The target is the Bromo domain-containing protein of *Mucochytrium quahogii*.

Target sequence: MKIGGRGSSSSNKRLRIKMNDFDDPASKKKRVGGDIDASDTLAKANYEQSRLEQVLEEAVDKLTRCKFPNAPFKHSGYPFGNPFAVRLERHGNVVPDEYFDVIKDPCDLAKIKERVRTGYYTSFKMFETDVKLIIKNSYDFHQGPTLMAKLTKHFENFSKNVLGSAKSKLLSQK

Starting minibinder sequence: MSAEEEAEEFIQDIIDNDGRLTVKGRTRKFTGDELDQLYLQVVTYLERGLTKEEILDKLSKYFPR

Computed backbone of the complex, before any changes:
Amino acid sequence: MKIGGRGSSSSNKRLRIKMNDFDDPASKKKRVGGDIDASDTLAKANYEQSRLEQVLEEAVDKLTRCKFPNAPFKHSGYPFGNPFAVRLERHGNVVPDEYFDVIKDPCDLAKIKERVRTGYYTSFKMFETDVKLIIKNSYDFHQGPTLMAKLTKHFENFSKNVLGSAKSKLLSQK
Amino acid sequence: MSAEEEAEEFIQDIIDNDGRLTVKGRTRKFTGDELDQLYLQVVTYLERGLTKEEILDKLSKYFPR
Repeated sequence: MKIGGRGSSSSNKRLRIKMNDFDDPASKKKRVGGDIDASDTLAKANYEQSRLEQVLEEAVDKLTRCKFPNAPFKHSGYPFGNPFAVRLERHGNVVPDEYFDVIKDPCDLAKIKERVRTGYYTSFKMFETDVKLIIKNSYDFHQGPTLMAKLTKHFENFSKNVLGSAKSKLLSQK
Repeated sequence: MSAEEEAEEFIQDIIDNDGRLTVKGRTRKFTGDELDQLYLQVVTYLERGLTKEEILDKLSKYFPR
């Protein structure tokens, strides 16, 4: 069972019914609906978050495995040839040095994976925004008919399918 | 020759030299995964009109001493 950055599973073990020690026939315990309602609300919220994280983990794994037909990544094996899955670092081999001077909010799939794992995303929209940020940054930096612009177009089209499927799963499972 | 073809030759020269690239007396050895990433970076530089010498200079900044 995967752990979506919350450590513990989604179960909630609150005891609502106290042990009876019924020797006093006049003694009755009043049921407190507010405590039950609050416990049920928390359990539902934890379930919803756990479900979100499971869907997002599947989505980011699919995005990472995106294959680039006709791509020139001949020196690595599939599926590890996705340029958008490599962590962006200054002084790395993925982008020119000036990338970090032009792109103020760098993002990559390694960063998004970390965010899924640590529970950073509390909505599908936050996840979708970060995926689209990868694409926007790539277009902003790689203008014109460049190799990276072509790879970016392919990833964009693929990501639309993955994001649409993930969103549909979340909506249909409410 | 296209930027992609030039970058492929650049990478092949490193492969032919046991994965090693020497610039100004400093040498770095690249793994296969590193060569794939370097290819993309070299294509980007070539597309911007940098010469091979300029590209080597930029790459060597972070080579071990």

All structures and binding outcomes described here are computational predictions, not measurements.

## Design 1: Val43Pro

Val43Pro, in binder helix 2, is predicted to impair binding relative to the starting sequence, which remains the reference. Val43 rests against target Leu147, whereas the proline variant cannot be placed reliably on the target. Proline lacks a backbone amide hydrogen and probably distorts the helix.

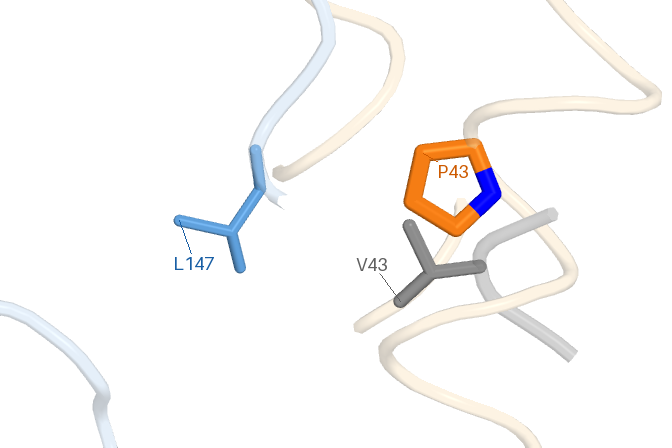
Val43Pro beside target Leu147, with the old side chain in gray, the new one in orange and the target in blue. Only one of the repeated predictions is pictured each time, with dashes for its possible hydrogen bonds; only those that persist from model to model count as bonds in the text.

## Design 2: Arg28His

Arg28His, in binder strand 2, leaves predicted binding essentially unchanged and is not kept. The arginine only grazes target Asn93, and the histidine has no consistent partner, suggesting that this side chain contributes little.

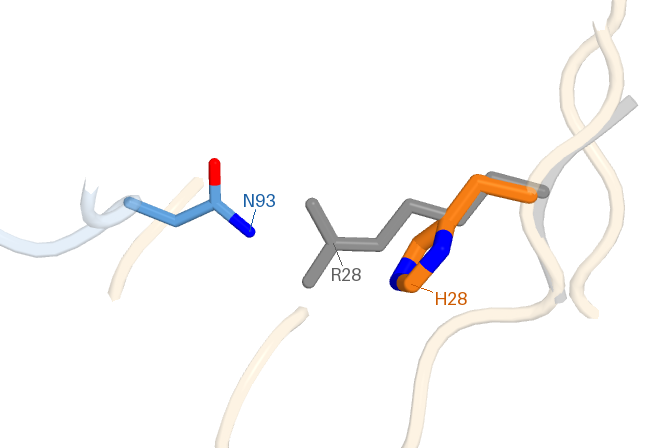
Arg28His with target Asn93.

## Design 3: Gln12Tyr

Gln12Tyr, in binder helix 1, is predicted to improve binding, and this design becomes the reference. Neither residue makes a persistent target contact at this stage, so the effect may be indirect. Elsewhere, binder Glu4, Glu8 and Glu34 gain contacts with target Pro72, Phe73 and Val94, respectively, while binder Gln41 loses those with target Asn93 and Val95.

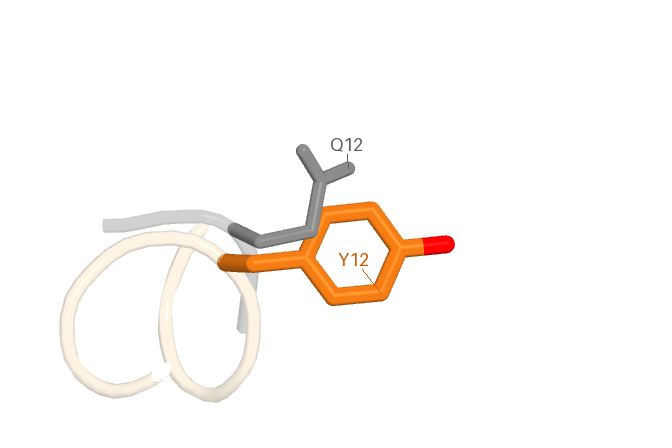
Gln12Tyr, with no target residue near enough to be shown.

## Design 4: Leu40Val

Leu40Val, in binder helix 2, is expected to reduce affinity sharply and is discarded. Leu40 sits among target Phe80, Pro83, Leu147 and Met148; with valine, no reliable binding mode emerges. The shorter, β-branched side chain probably fits this hydrophobic patch less well.

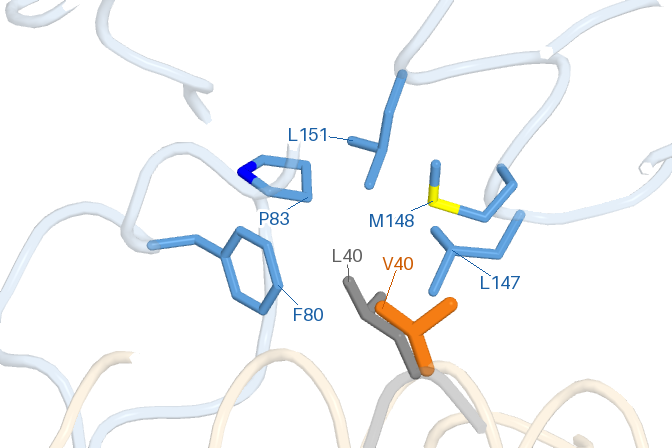
Leu40Val among target Phe80, Pro83, Leu147, Met148 and Leu151.

## Design 5: Leu40Trp

Leu40Trp gives a large predicted loss, so leucine stays. Its hydrophobic contacts again give way to an uncertain placement of the binder. With both a smaller and a larger nonpolar residue disfavored, the site appears to select for size and shape as well as hydrophobicity.

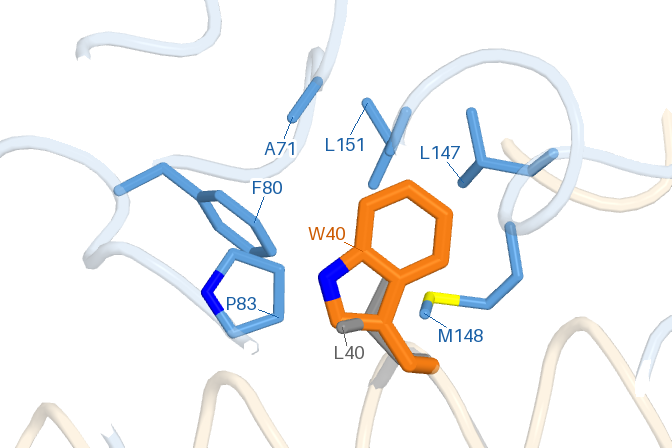
Leu40Trp superimposed on the reference pose, with target Ala71, Phe80, Pro83, Leu147, Met148 and Leu151.

## Design 6: Val43Ile

Val43Ile is predicted to weaken binding greatly and is not adopted. Both residues touch target Leu147, but in the variant binder Leu40 no longer does. The added methyl group may disturb neighboring packing, although so small a change in contacts does not fully explain the size of the loss.

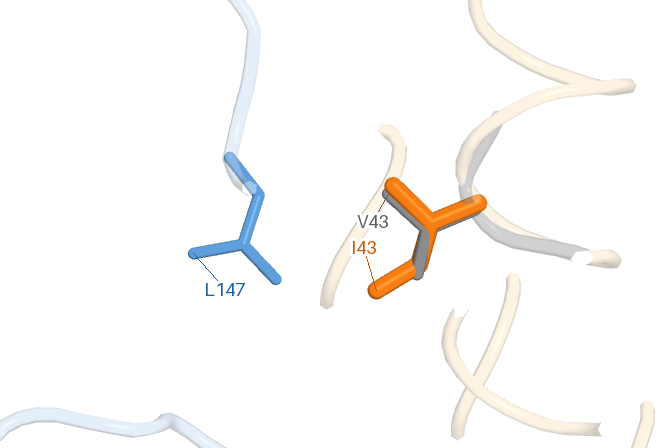
Val43Ile next to target Leu147.

## Design 7: Gln37Asn

A large predicted loss follows Gln37Asn, in binder helix 2, and the reference stands. Glutamine lies against target Val86 and Val94, whereas asparagine reaches only Val94. Binder Glu34 and Leu38 also lose contact with target Val94. Because the amide is conserved, side-chain length is the likely issue.

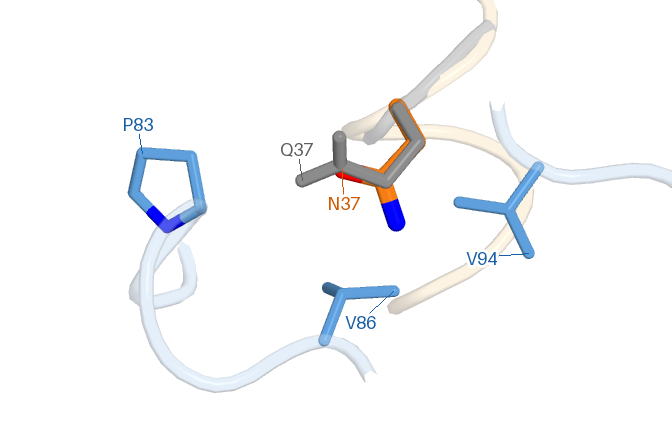
Gln37Asn with target Pro83, Val86 and Val94.

## Design 8: Lys61Leu

Lys61Leu, in binder helix 3, is expected to reduce affinity substantially and is rejected. Lys61 forms a salt bridge with target Asp97 and a hydrogen bond to the backbone of target Val95. Leucine's side chain can make neither, which may be why the variant has no well-defined position on the target.

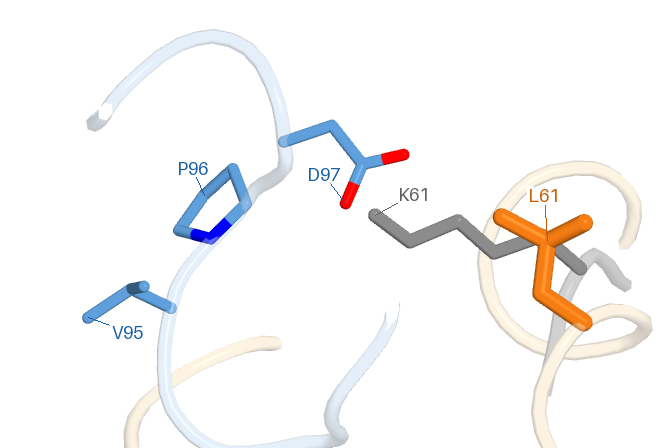
Lys61Leu beside target Val95, Pro96 and Asp97.

## Design 9: Glu8Phe

Glu8Phe, in binder helix 1, is predicted to impair binding severely, so glutamate is retained. Both side chains lean on target Phe73, and the ring gains no additional partner, while binder Leu35 loses contact with target His75. The bulky ring may be hard to accommodate beside this loop, but the contacts offer no clear cause.

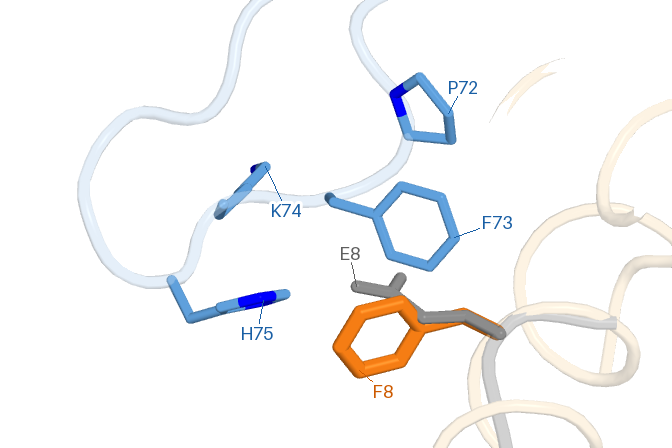
Glu8Phe with target Pro72, Phe73, Lys74 and His75.

## Design 10: Asp36Tyr

Asp36Tyr, in binder helix 2, is expected to enhance affinity and joins Gln12Tyr in the reference. Aspartate touches target Phe80 and hydrogen-bonds to target His75 and the Gly81 backbone. Tyrosine instead nestles among target Phe68, Ala71, Pro72, Phe80, Pro83 and Leu151, a nonpolar pocket that plausibly suits a ring better than a carboxylate.

The binder also shifts. Its Gly32 forms a main-chain hydrogen bond with target Gly81, and its Glu8 gains contact with target Pro72 and a hydrogen bond to the Phe73 backbone. Binder Glu4, Leu35 and Tyr39 lose contact with target Pro72, His75 and Phe73, respectively.

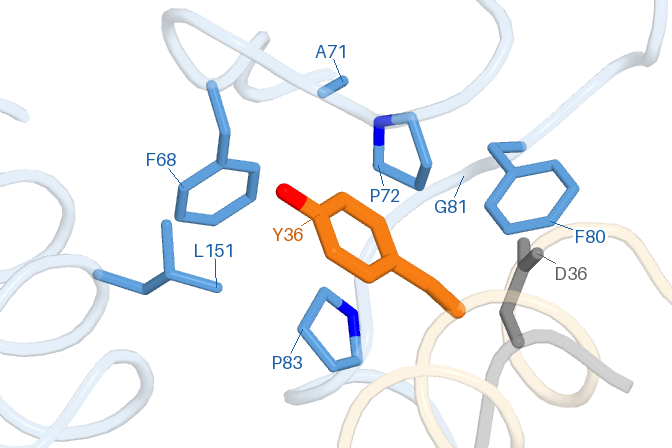
Asp36Tyr among target Phe68, Ala71, Pro72, Phe80, Gly81, Pro83 and Leu151.

## Design 11: Tyr62Lys

Tyr62Lys, in binder helix 3, is predicted to weaken binding markedly and is dropped. Lysine preserves the tyrosine's contact with target Val94 and its hydrogen bond to the Val95 backbone, but loses target Asn93. A flexible, charged chain may cover this loop less effectively than a flat ring.

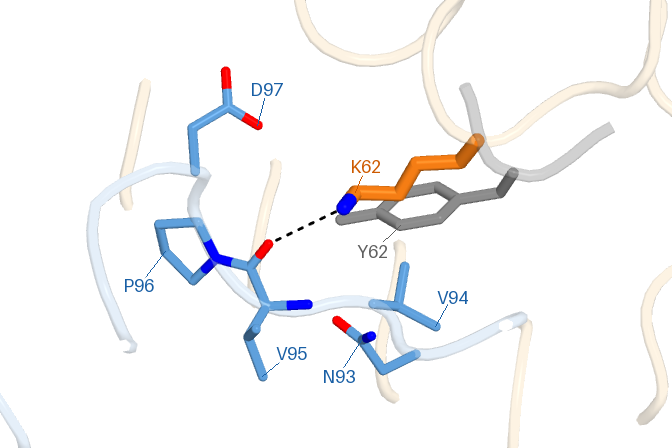
Tyr62Lys alongside target residues Asn93 to Asp97.

## Design 12: Glu8Thr

Predicted affinity is about the same with Glu8Thr, and the reference is unchanged. Glutamate contacts target Pro72 and Phe73 and hydrogen-bonds to the latter's backbone, whereas threonine only brushes target Pro72 and His75. The glutamate's contacts thus seem dispensable, and the earlier result with phenylalanine more likely reflects bulk than loss of charge.

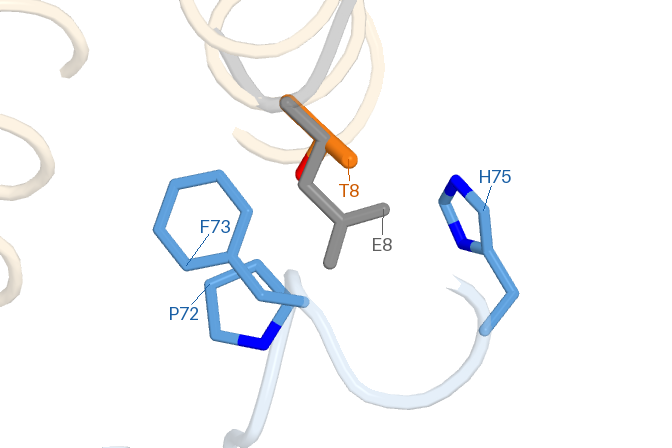
Glu8Thr with target Pro72, Phe73 and His75.

## Design 13: Tyr36Thr

Tyr36Thr produces a predicted loss, and tyrosine is kept. Threonine touches target Gly81 and Pro83 and hydrogen-bonds to the Gly81 backbone, but misses the rest of the tyrosine's pocket. Binder Tyr39 regains target Phe73, while binder Glu8 loses the interactions acquired in design 10. As with aspartate, hydrogen bonding by a small residue seems worth less here than aromatic packing.

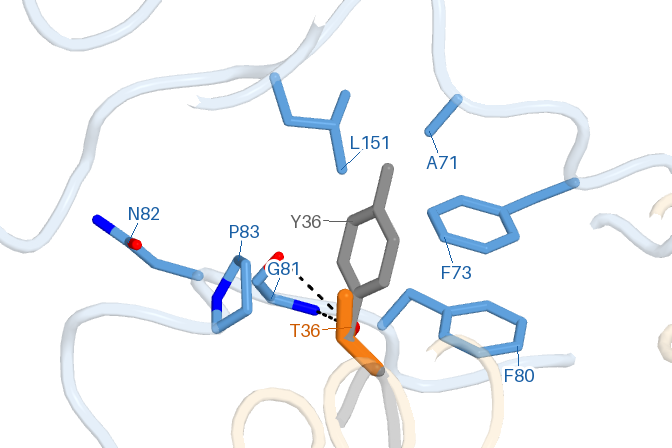
Tyr36Thr with target Ala71, Phe73, Phe80, Gly81, Asn82, Pro83 and Leu151.

## Design 14: Gln41Thr

Gln41Thr, in binder helix 2, is predicted to strengthen binding and is carried into the reference. Glutamine touches only target Pro96; threonine lies along target Val94, Val95 and Pro96 and hydrogen-bonds to the Val94 backbone. Its compact side chain may let this loop settle closer to the helix.

Nearby, binder Gln37 gains target Val95, and binder Tyr45 gains target Pro96 and a hydrogen bond to the Asp97 backbone. In exchange, binder Glu34 loses target Val94, and binder Tyr62 loses its hydrogen bond to target Val95.

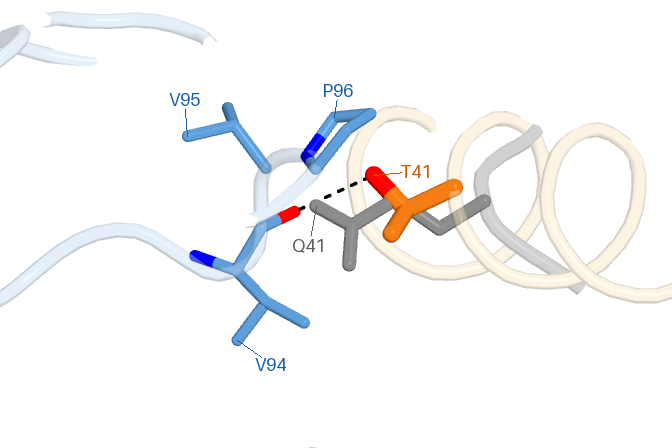
Gln41Thr beside target Val94, Val95 and Pro96.

## Design 15: Asp33Asn

Asp33Asn, early in binder helix 2, is predicted to be roughly neutral and is not retained. Both residues touch target Asn82 and hydrogen-bond to its backbone, so the charge appears unnecessary. Asparagine adds contact with target Gly81 and binder Val43 gains target Leu147, while binder Tyr62 loses a hydrogen bond to the backbone of target Asn93.

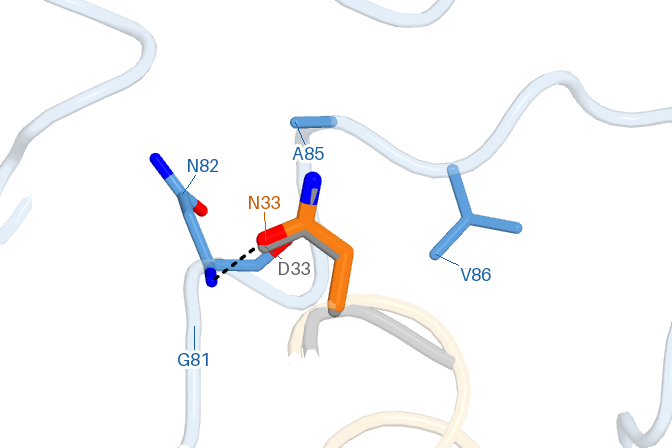
Asp33Asn with target Gly81, Asn82, Ala85 and Val86.

## Design 16: Tyr45Arg

Tyr45Arg, in binder helix 2, is expected to reduce affinity greatly and is set aside. Tyrosine rests on target Pro96 and hydrogen-bonds to both the backbone and side chain of target Asp97; arginine offers only a salt bridge to Asp97. Distant contacts also rearrange, with binder Ile15 gaining target Phe80 and binder Tyr36 losing target Phe68, among other changes. Charge pairing apparently cannot replace the tyrosine's combination of ring packing and hydrogen bonds.

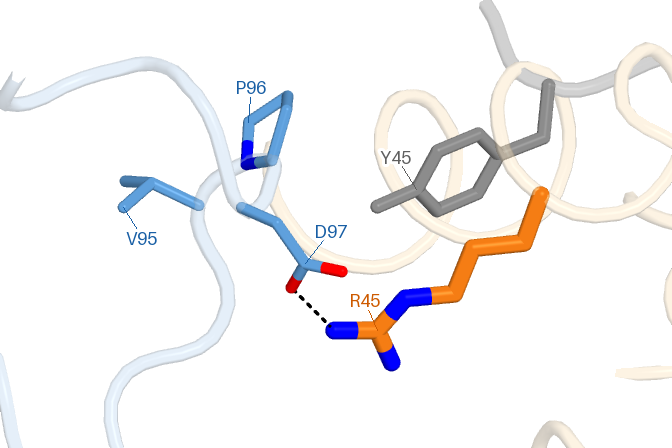
Tyr45Arg near target Val95, Pro96 and Asp97.

## Final design and target preferences

The best design is design 14, carrying Gln12Tyr+Asp36Tyr+Gln41Thr. It is predicted to bind far better than the starting minibinder, and its interface is modelled with confidence.

Final sequence: MSAEEEAEEFIYDIIDNDGRLTVKGRTRKFTGDELYQLYLTVVTYLERGLTKEEILDKLSKYFPR

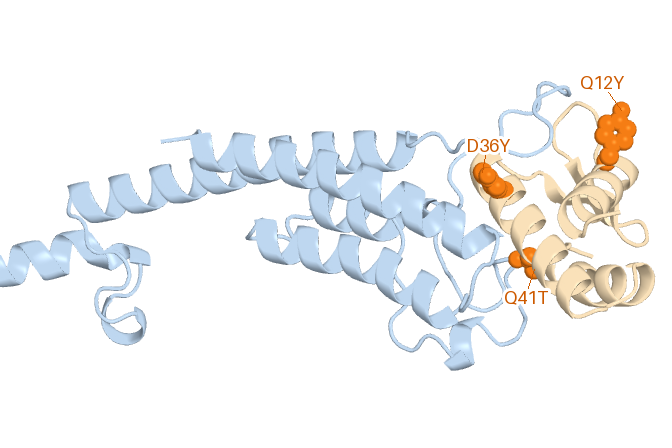
The final complex, with the target in pale blue, the binder in pale orange and the side chains of Gln12Tyr+Asp36Tyr+Gln41Thr as orange spheres.

The predictions favor a binder whose helix 2 closely fits the hydrophobic surface around target Phe80, Pro83, Leu147 and Leu151, with an aromatic ring at binder position 36, leucine at 40 and valine at 43. Along the target loop from Asn93 to Asp97, they favor the reach of binder Gln37, the compact hydroxyl-bearing Thr41, the rings of Tyr45 and Tyr62, and the positive charge of Lys61. Binder Tyr12 is also preferred and touches target Phe73 in the final model, although no direct contact explains its initial benefit. Binder positions 8, 28 and 33 tolerate threonine, histidine and asparagine, respectively.

The predictions argue against proline or isoleucine at binder position 43, resizing Leu40, shortening Gln37, a small polar residue at 36 and a bulky ring at 8. They also disfavor removing the charge of Lys61 or exchanging Tyr45 or Tyr62 for a flexible basic residue, even where a salt bridge or hydrogen bond can form.